# Mutating a minibinder against PTS subunit IIA

The starting design is a 74-residue minibinder that lays its first and third helices against a helical face of its target, the PTS lactose/cellobiose transporter subunit IIA from Bacillota.

Target sequence: MEDEKQVESFTLILHSGNAKSSAMEAIRAANQGNYELAENKLQEANEELTIAHQMQTDLLTKMSRGEEVKVDILMVHAQDHLSSAILINDLAKQLIAMEKEIQELKAVIHEQRKA

Starting design: SEKLFEIIPDIKIGATVLENMKQSGKTSPEGIEILEEALRRPQEMNESGEASLDEIQEALKEFGRLLTEIARQQ

Modelled complex:
């Protein structure tokens, strides 16, 4: 039982880390102009976050039914990873949107100078 | 930056969880050997410095899958 709880907490950390990694890859792909890869990596990040959110929701459901949910330091750390993964994923979406807009503006400016 | 990811702490946390499982005595020696081998891969990739963060995360994901499977058999 103690081992299973530590494994669950570690698994939450891993899905959160996978989401962060995919989000960072999406940003890098967008910076290189590869928006198809960027979108694919964002989708991968969202899939990992969905898994992590479901694990969180399962814990909250247990609490709402009056079941005892034991929280230890490893679970607190796992929640920190989830929070940062959500934030990084949201920021990546905004950064990619801004990069697309900047490139569109650059293209307009370049065409105007040719004229 | 690439340092926004906490890959190195995640590997160390995984090693700590595995060590705790070894100390509990509930996991077979064969299960422990499987997990140790699986953890070696992301450790080596991280130490080499040549693997991408995504590659290290994939190796760590495989360790996590085995960890979950073996822990459930207890």
């Amino acid at each position: 039982m103690e081992d299973e709880k530590q494994v669950e907490s570690f698994t939450l950390i891993l899905h959160s880390g996978n989401a962060k990694s995919s989000a960072m890859e999406a940003i890098r792909a967008a910076n290189q102009g590869n928006y198809e890869l960027a979108e694919n990596k964002l989708q991968e990040a969202n899939e990992e976050l969905t898994i992590a959110h479901q694990m969180q929701t399962d814990l909250l459901t247990k609490m709402s039914r009056g079941e005892e949910v034991k929280v230890d330091i490893l679970m607190v750390h796992a929640q920190d990873h989830l929070s940062s993964a959500i934030l990084i994923n949201d920021l990546a979406k905004q950064l990619i949107a801004m990069e697309k807009e900047i490139q569109e503006l650059k293209a307009v400016i370049h065409e105007q100078r040719k004229a | 930056s690439e340092k926004l990811f906490e890959i190195i702490p995640d590997i160390k946390i995984g090693a700590t969880v595995l060590e705790n499982m070894k100390q509990s005595g509930k996991t077979s020696p064969e299960g422990i050997e499987i997990l140790e081998e699986a953890l070696r891969r992301p450790q080596e990739m991280n130490e080499s410095g040549e693997a991408s963060l995504d590659e290290i995360q994939e190796a760590l994901k495989e360790f996590g899958r085995l960890l979950t499977e073996i822990a459930r058999q207890q």

Binder residues I13, L60, F63 and L67 cover a hydrophobic strip formed by target V7, F10 and L14. Around it, binder N20, S24 and T68 hydrogen-bond to target Q6, D3 and T11, respectively, and binder K61 forms a salt bridge with target E48.

Every structure and binding outcome here comes from computation, not experiment. Each round mutates the parent sequence, meaning the best design so far, and is compared with it. Residues belong to the binder unless marked as the target's.

## Round 1: E6D, N20Q, Q57E, A71M

Do E6D, N20Q, Q57E and A71M together improve or worsen binding?

They worsen predicted binding, and the starting design stays. Originally E6 grazes target H81, N20 hydrogen-bonds to target Q6, and Q57 and A71 rest on target G17 and V7. The variant cannot be placed reliably, and no single mutation can be blamed.

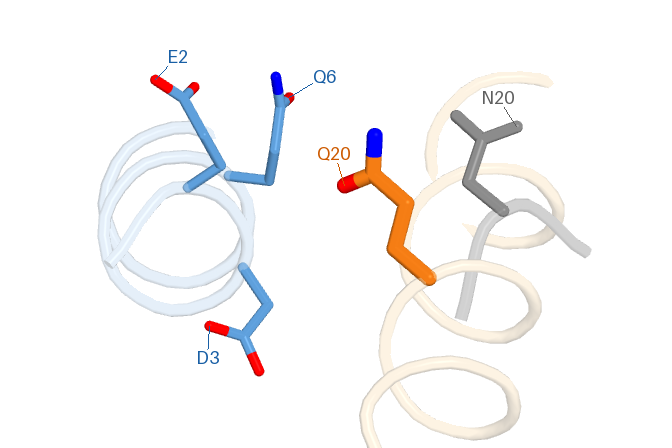
N20Q near target E2, D3 and Q6, with the old side chain gray, the new one orange and target residues blue. Each close-up shows one of several predicted models, with close polar atoms joined by dashes; the text goes by what most predictions agree on, which may be fewer bonds.

## Round 2: A71K

Could A71K give the binder a tighter hold?

No, the predicted hold stays similar, so alanine remains. On helix 3, A71 touches target V7, whereas lysine lies against target E4 and forms a salt bridge with target D3. That pairing may only repay the cost of shedding water and restraining a flexible side chain.

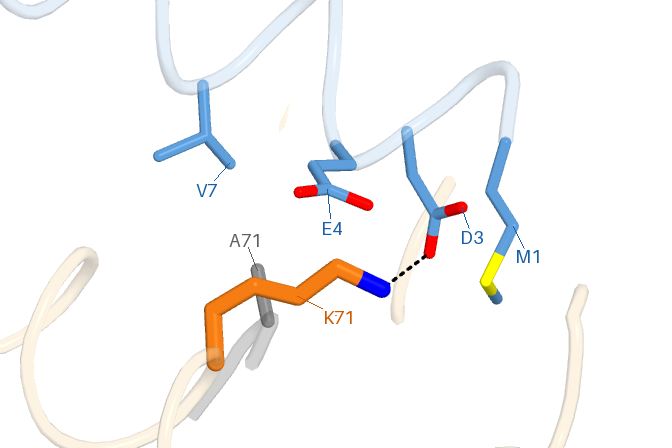
A71K with target M1, D3, E4 and V7.

## Round 3: G64A

Is G64A likely to harm binding?

No, it is predicted to help, and it enters the parent sequence. Glycine only brushes target L14, while alanine sits against target F10. The added methyl plausibly fills a gap and steadies helix 3. Elsewhere, E2 reaches target M24 and K3 pairs with target E25, though near the like-charged target K41. D54, T68 and A71 lose their packing or bonding with target E25, T11 and V7, respectively.

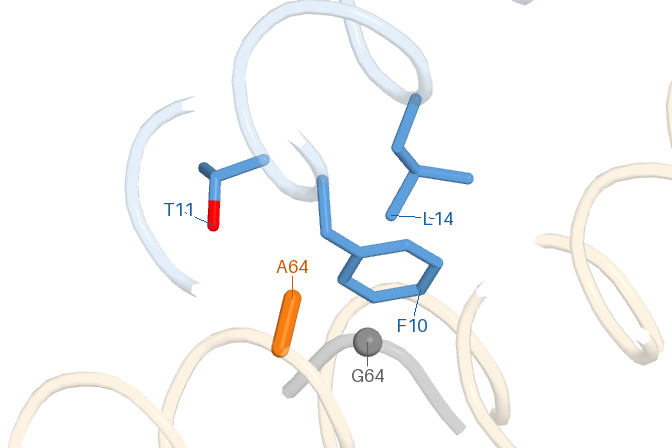
G64A with target F10, T11 and L14.

## Round 4: E2A, M21R, D54E, Q57E

Would ordering E2A, M21R, D54E and Q57E give me a better binder?

No, a far worse one is predicted, and none is kept. In the parent sequence, E2 and D54 form salt bridges with target R28 and K41, M21 touches target D3, and Q57 hydrogen-bonds to target N18. Disturbing both contact helices may be too much, but without a dependable pose the cause stays open.

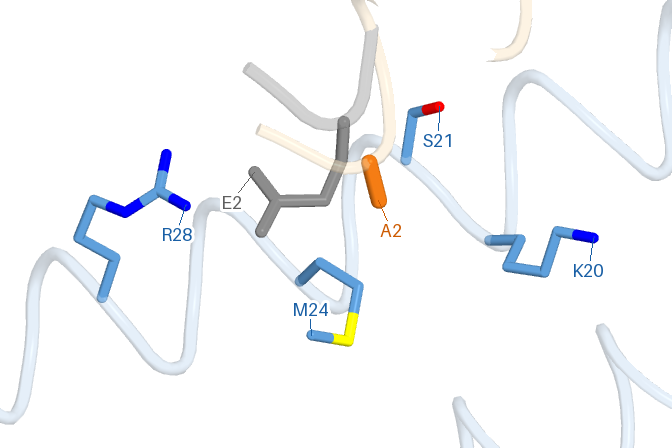
E2A laid onto the earlier pose, with target K20, S21, M24 and R28.

## Round 5: K3R

Can you tell whether K3R improves or worsens binding?

It worsens computed binding, so lysine stays. Early in helix 1, K3 lies along target S21 and E25, forming a salt bridge with the latter. Arginine finds no lasting contact, and E2, E6 and D10 lose contacts too. Charge alone is apparently insufficient, and the broader arginine tip may fit poorly.

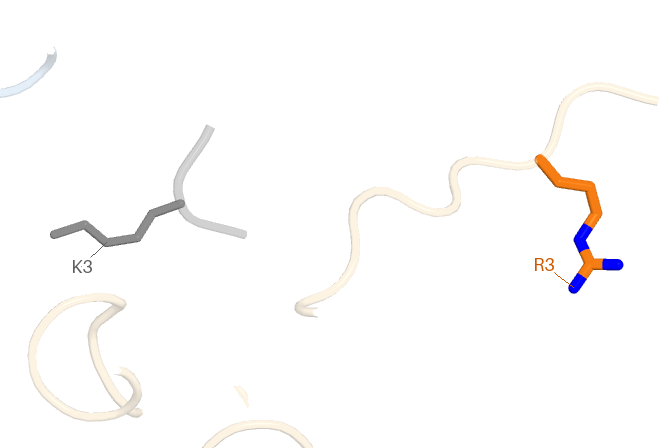
K3R with the old binder laid onto the new pose and no target residue near enough to draw.

## Round 6: A71V

Could A71V tighten the hold on the target?

No, the modelled hold is about the same, and the parent sequence stands. A71 now touches target E4, and valine also reaches target D3, while D10 slips off target L14. A larger hydrophobic group probably gains little beside acidic residues.

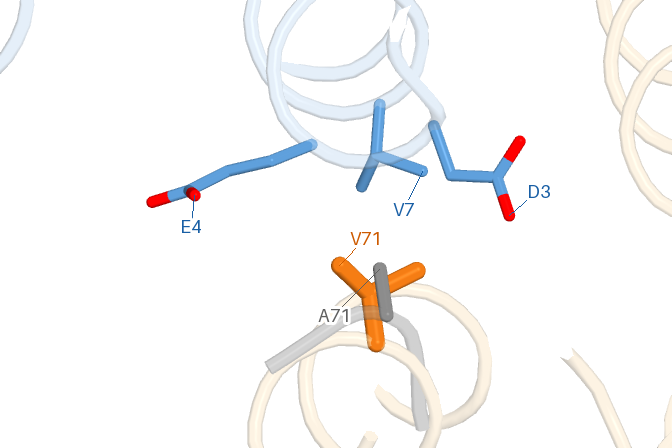
A71V with target D3, E4 and V7.

## Round 7: S24N

Is S24N likely to be harmful?

No, it is predicted to be neutral, and serine is retained. Both side chains hydrogen-bond from helix 1 to target D3, suggesting that either small donor serves.

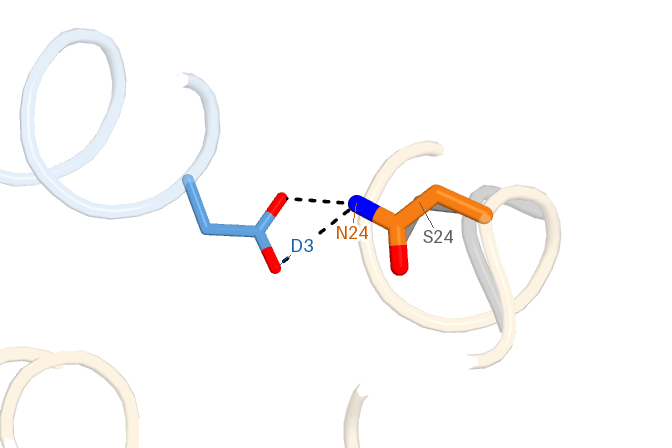
S24N with target D3.

## Round 8: D10M

Would D10M give me a better binder than I have now?

No, the prediction is a worse binder, so aspartate stays. On helix 1, D10 touches target L14. Methionine extends this to target F10 and I13, while E6 leaves target G17. The contacts do not clearly explain the decline, but wider hydrophobic coverage evidently guarantees no gain.

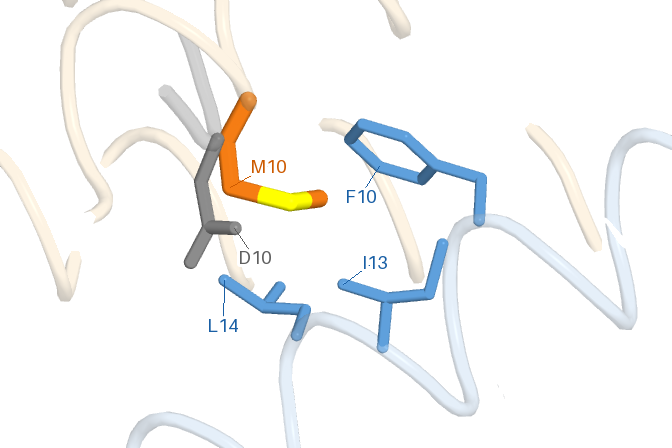
D10M with target F10, I13 and L14.

## Round 9: L60F

Does L60F improve or worsen binding?

It greatly worsens predicted binding and is dropped. L60 nestles against target L14 from helix 3, whereas the phenylalanine variant has no trustworthy placement. Both residues are hydrophobic, so the rigid ring is probably too large or poorly shaped for this spot.

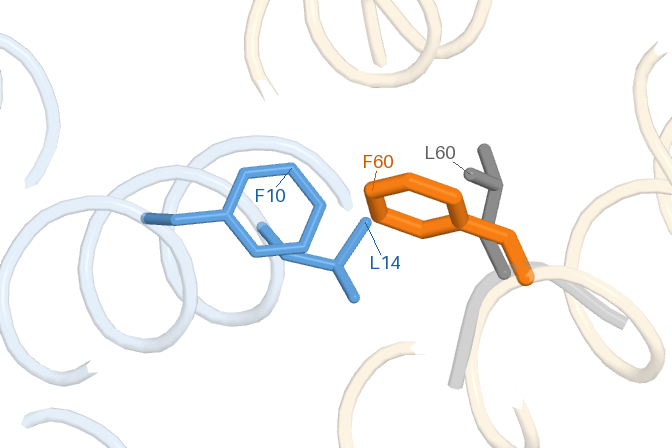
L60F laid onto the earlier pose, with target F10 and L14.

## Round 10: E2D, K3R, S24F, L60M

Could E2D, K3R, S24F and L60M give a tighter hold?

No, a looser hold is expected, and the set is discarded. The shorter D2 only skims target R28, formerly a salt-bridge partner. R3 again loses target E25, and F24 cannot donate serine's hydrogen bond to target D3, which K26 and T27 now engage. M60 keeps target L14 and adds target F10. Polar losses, including the bond from Q57 to target N18, may outweigh these gains.

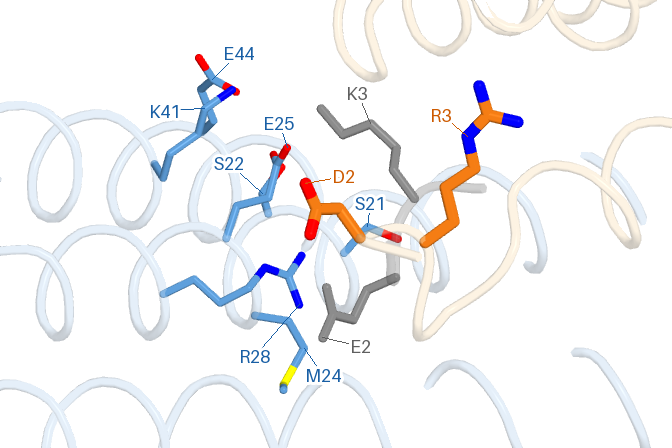
K3R and E2D with target S21, S22, M24, E25, R28, K41 and E44.

## Round 11: S1L

Is S1L likely to hurt binding?

Yes, it is predicted to hurt, so serine remains. Neither residue holds onto the target from this terminal loop position. E6 loses touch with target G17, but the contacts offer no clear explanation.

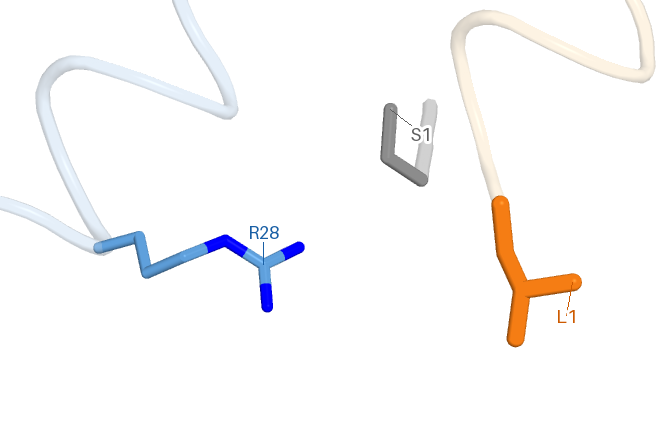
S1L with target R28.

## Round 12: V17Q

Would ordering V17Q get me a better binder?

No, a much worse one is predicted, and valine stays. V17 on helix 1 leans on target Q6, and the variant yields no convincing pose. Glutamine may force a longer, polar group into a snug space beside the hydrophobic strip.

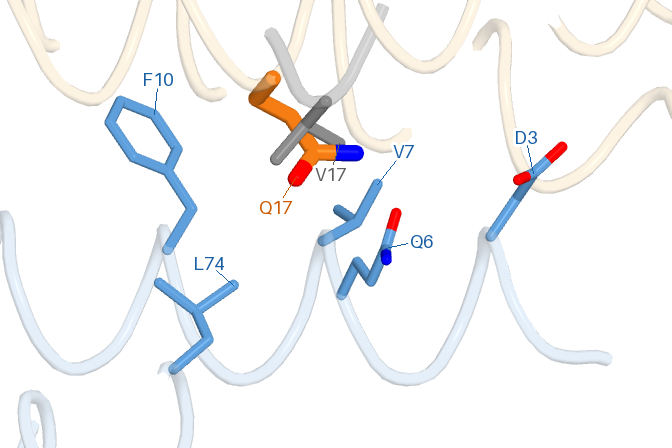
V17Q with target D3, Q6, V7, F10 and L74.

## Round 13: E2Y, M21L, A64R, A71L

Can you tell whether E2Y, M21L, A64R and A71L improve or worsen binding?

They sharply worsen computed binding, and none carries forward. In the parent sequence, E2 engages target S21, M24 and R28, while M21, A64 and A71 meet target D3, F10 and E4. The variant's position is uncertain. A bulky charge against target F10 is a plausible culprit, though it is not tested alone.

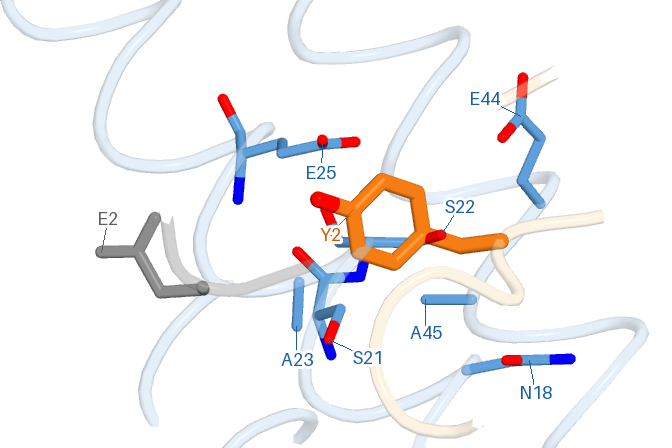
E2Y laid onto the earlier pose, with target N18, S21, S22, A23, E25, E44 and A45.

## Round 14: E6N, N20Y, K61R, A64I

Could E6N, N20Y, K61R and A64I strengthen the hold?

No, the predicted hold is far looser, leaving the parent sequence unchanged. Beforehand, E6 and K61 pair with target K20 and E48, N20 bonds to target Q6, and A64 meets target F10. No reliable pose emerges afterward. Crowding at positions 20 or 64 is possible, but the effects cannot be separated.

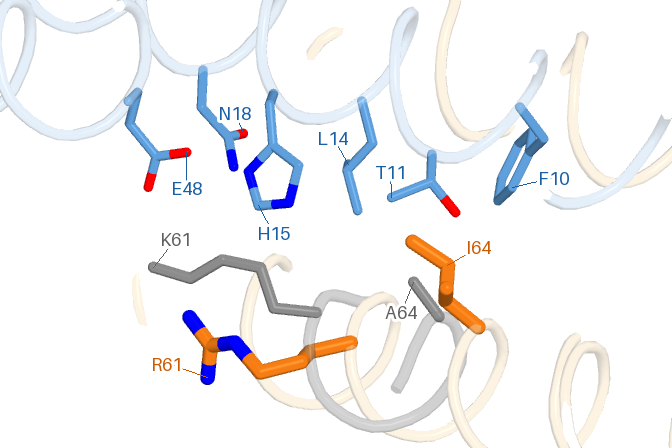
K61R and A64I with target F10, T11, L14, H15, N18 and E48.

## Round 15: P9D

Is P9D likely to harm binding?

No, a benefit is predicted, and it joins the parent sequence. Proline has no stable target contact, and aspartate merely grazes target H77, while E2 and E6 let go of target M24 and G17. Contacts therefore do not explain the gain. Proline lacks a backbone hydrogen-bond donor, so replacing it may make helix 1 more regular.

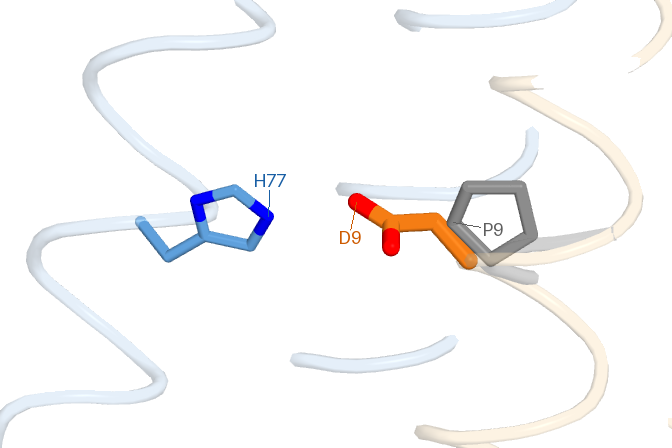
P9D with target H77.

## Round 16: K61A

Would ordering K61A give me a better binder?

No, a worse one is expected, so lysine is kept. From helix 3, K61 runs along target H15 and forms a salt bridge with target E48. Alanine scarcely reaches target L14, and the lost length and charge probably account for the decline.

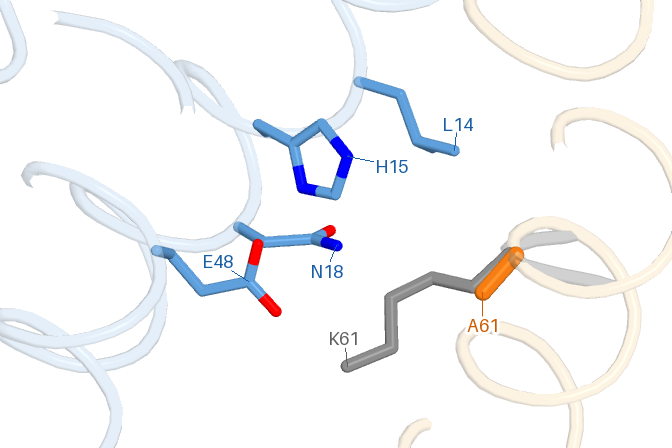
K61A with target L14, H15, N18 and E48.

## Round 17: E6Q, R40A, F63L, A71V

Do E6Q, R40A, F63L and A71V improve or worsen binding?

They improve predicted binding, and all are kept. Position 6 trades a salt bridge with target K20 for packing against target G17 and a hydrogen bond to its backbone. Position 40, on helix 2, makes no steady contact either way. L63 preserves contact with target F10, and position 71 moves from grazing target V7 to resting on target D3 and E4. A71V alone looks neutral in round 6, and credit here belongs to the combination.

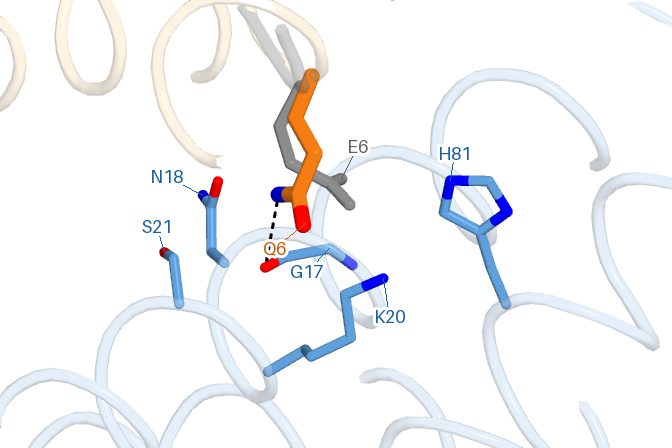
E6Q with target G17, N18, K20, S21 and H81.

## The resulting design

The best design carries E6Q, P9D, R40A, F63L, G64A and A71V, and its predicted binding is far better than at the start, with a confidently modelled interface.

Final sequence: SEKLFQIIDDIKIGATVLENMKQSGKTSPEGIEILEEALARPQEMNESGEASLDEIQEALKELARLLTEIVRQQ

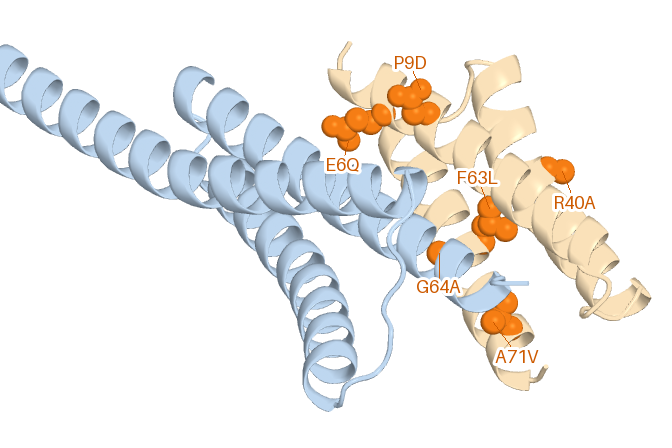
The final complex, with the target pale blue, the binder pale orange and side chains that differ from the start as orange spheres.

## What this target wants

The predictions favor closely fitting aliphatic side chains along target V7, F10 and L14, supplied by binder I13, V17, L60, L63, A64 and L67. Alanine is preferred to glycine at position 64 and aspartate to proline at position 9, perhaps partly for steadier helices.

Around that core, they favor lysines at positions 3 and 61 facing target E25 and E48, and a small hydrogen-bond donor at position 24 for target D3. The best model also uses amides at positions 6, 20 and 57 to bond with target G17, Q6 and N18, and acids at positions 2 and 54 to pair with target K20 and K41. Position 71 tolerates alanine, valine or lysine.

The predictions argue against phenylalanine at position 60 and glutamine at 17 most strongly, and also against arginine at 3, alanine at 61, methionine at 10 and leucine at 1.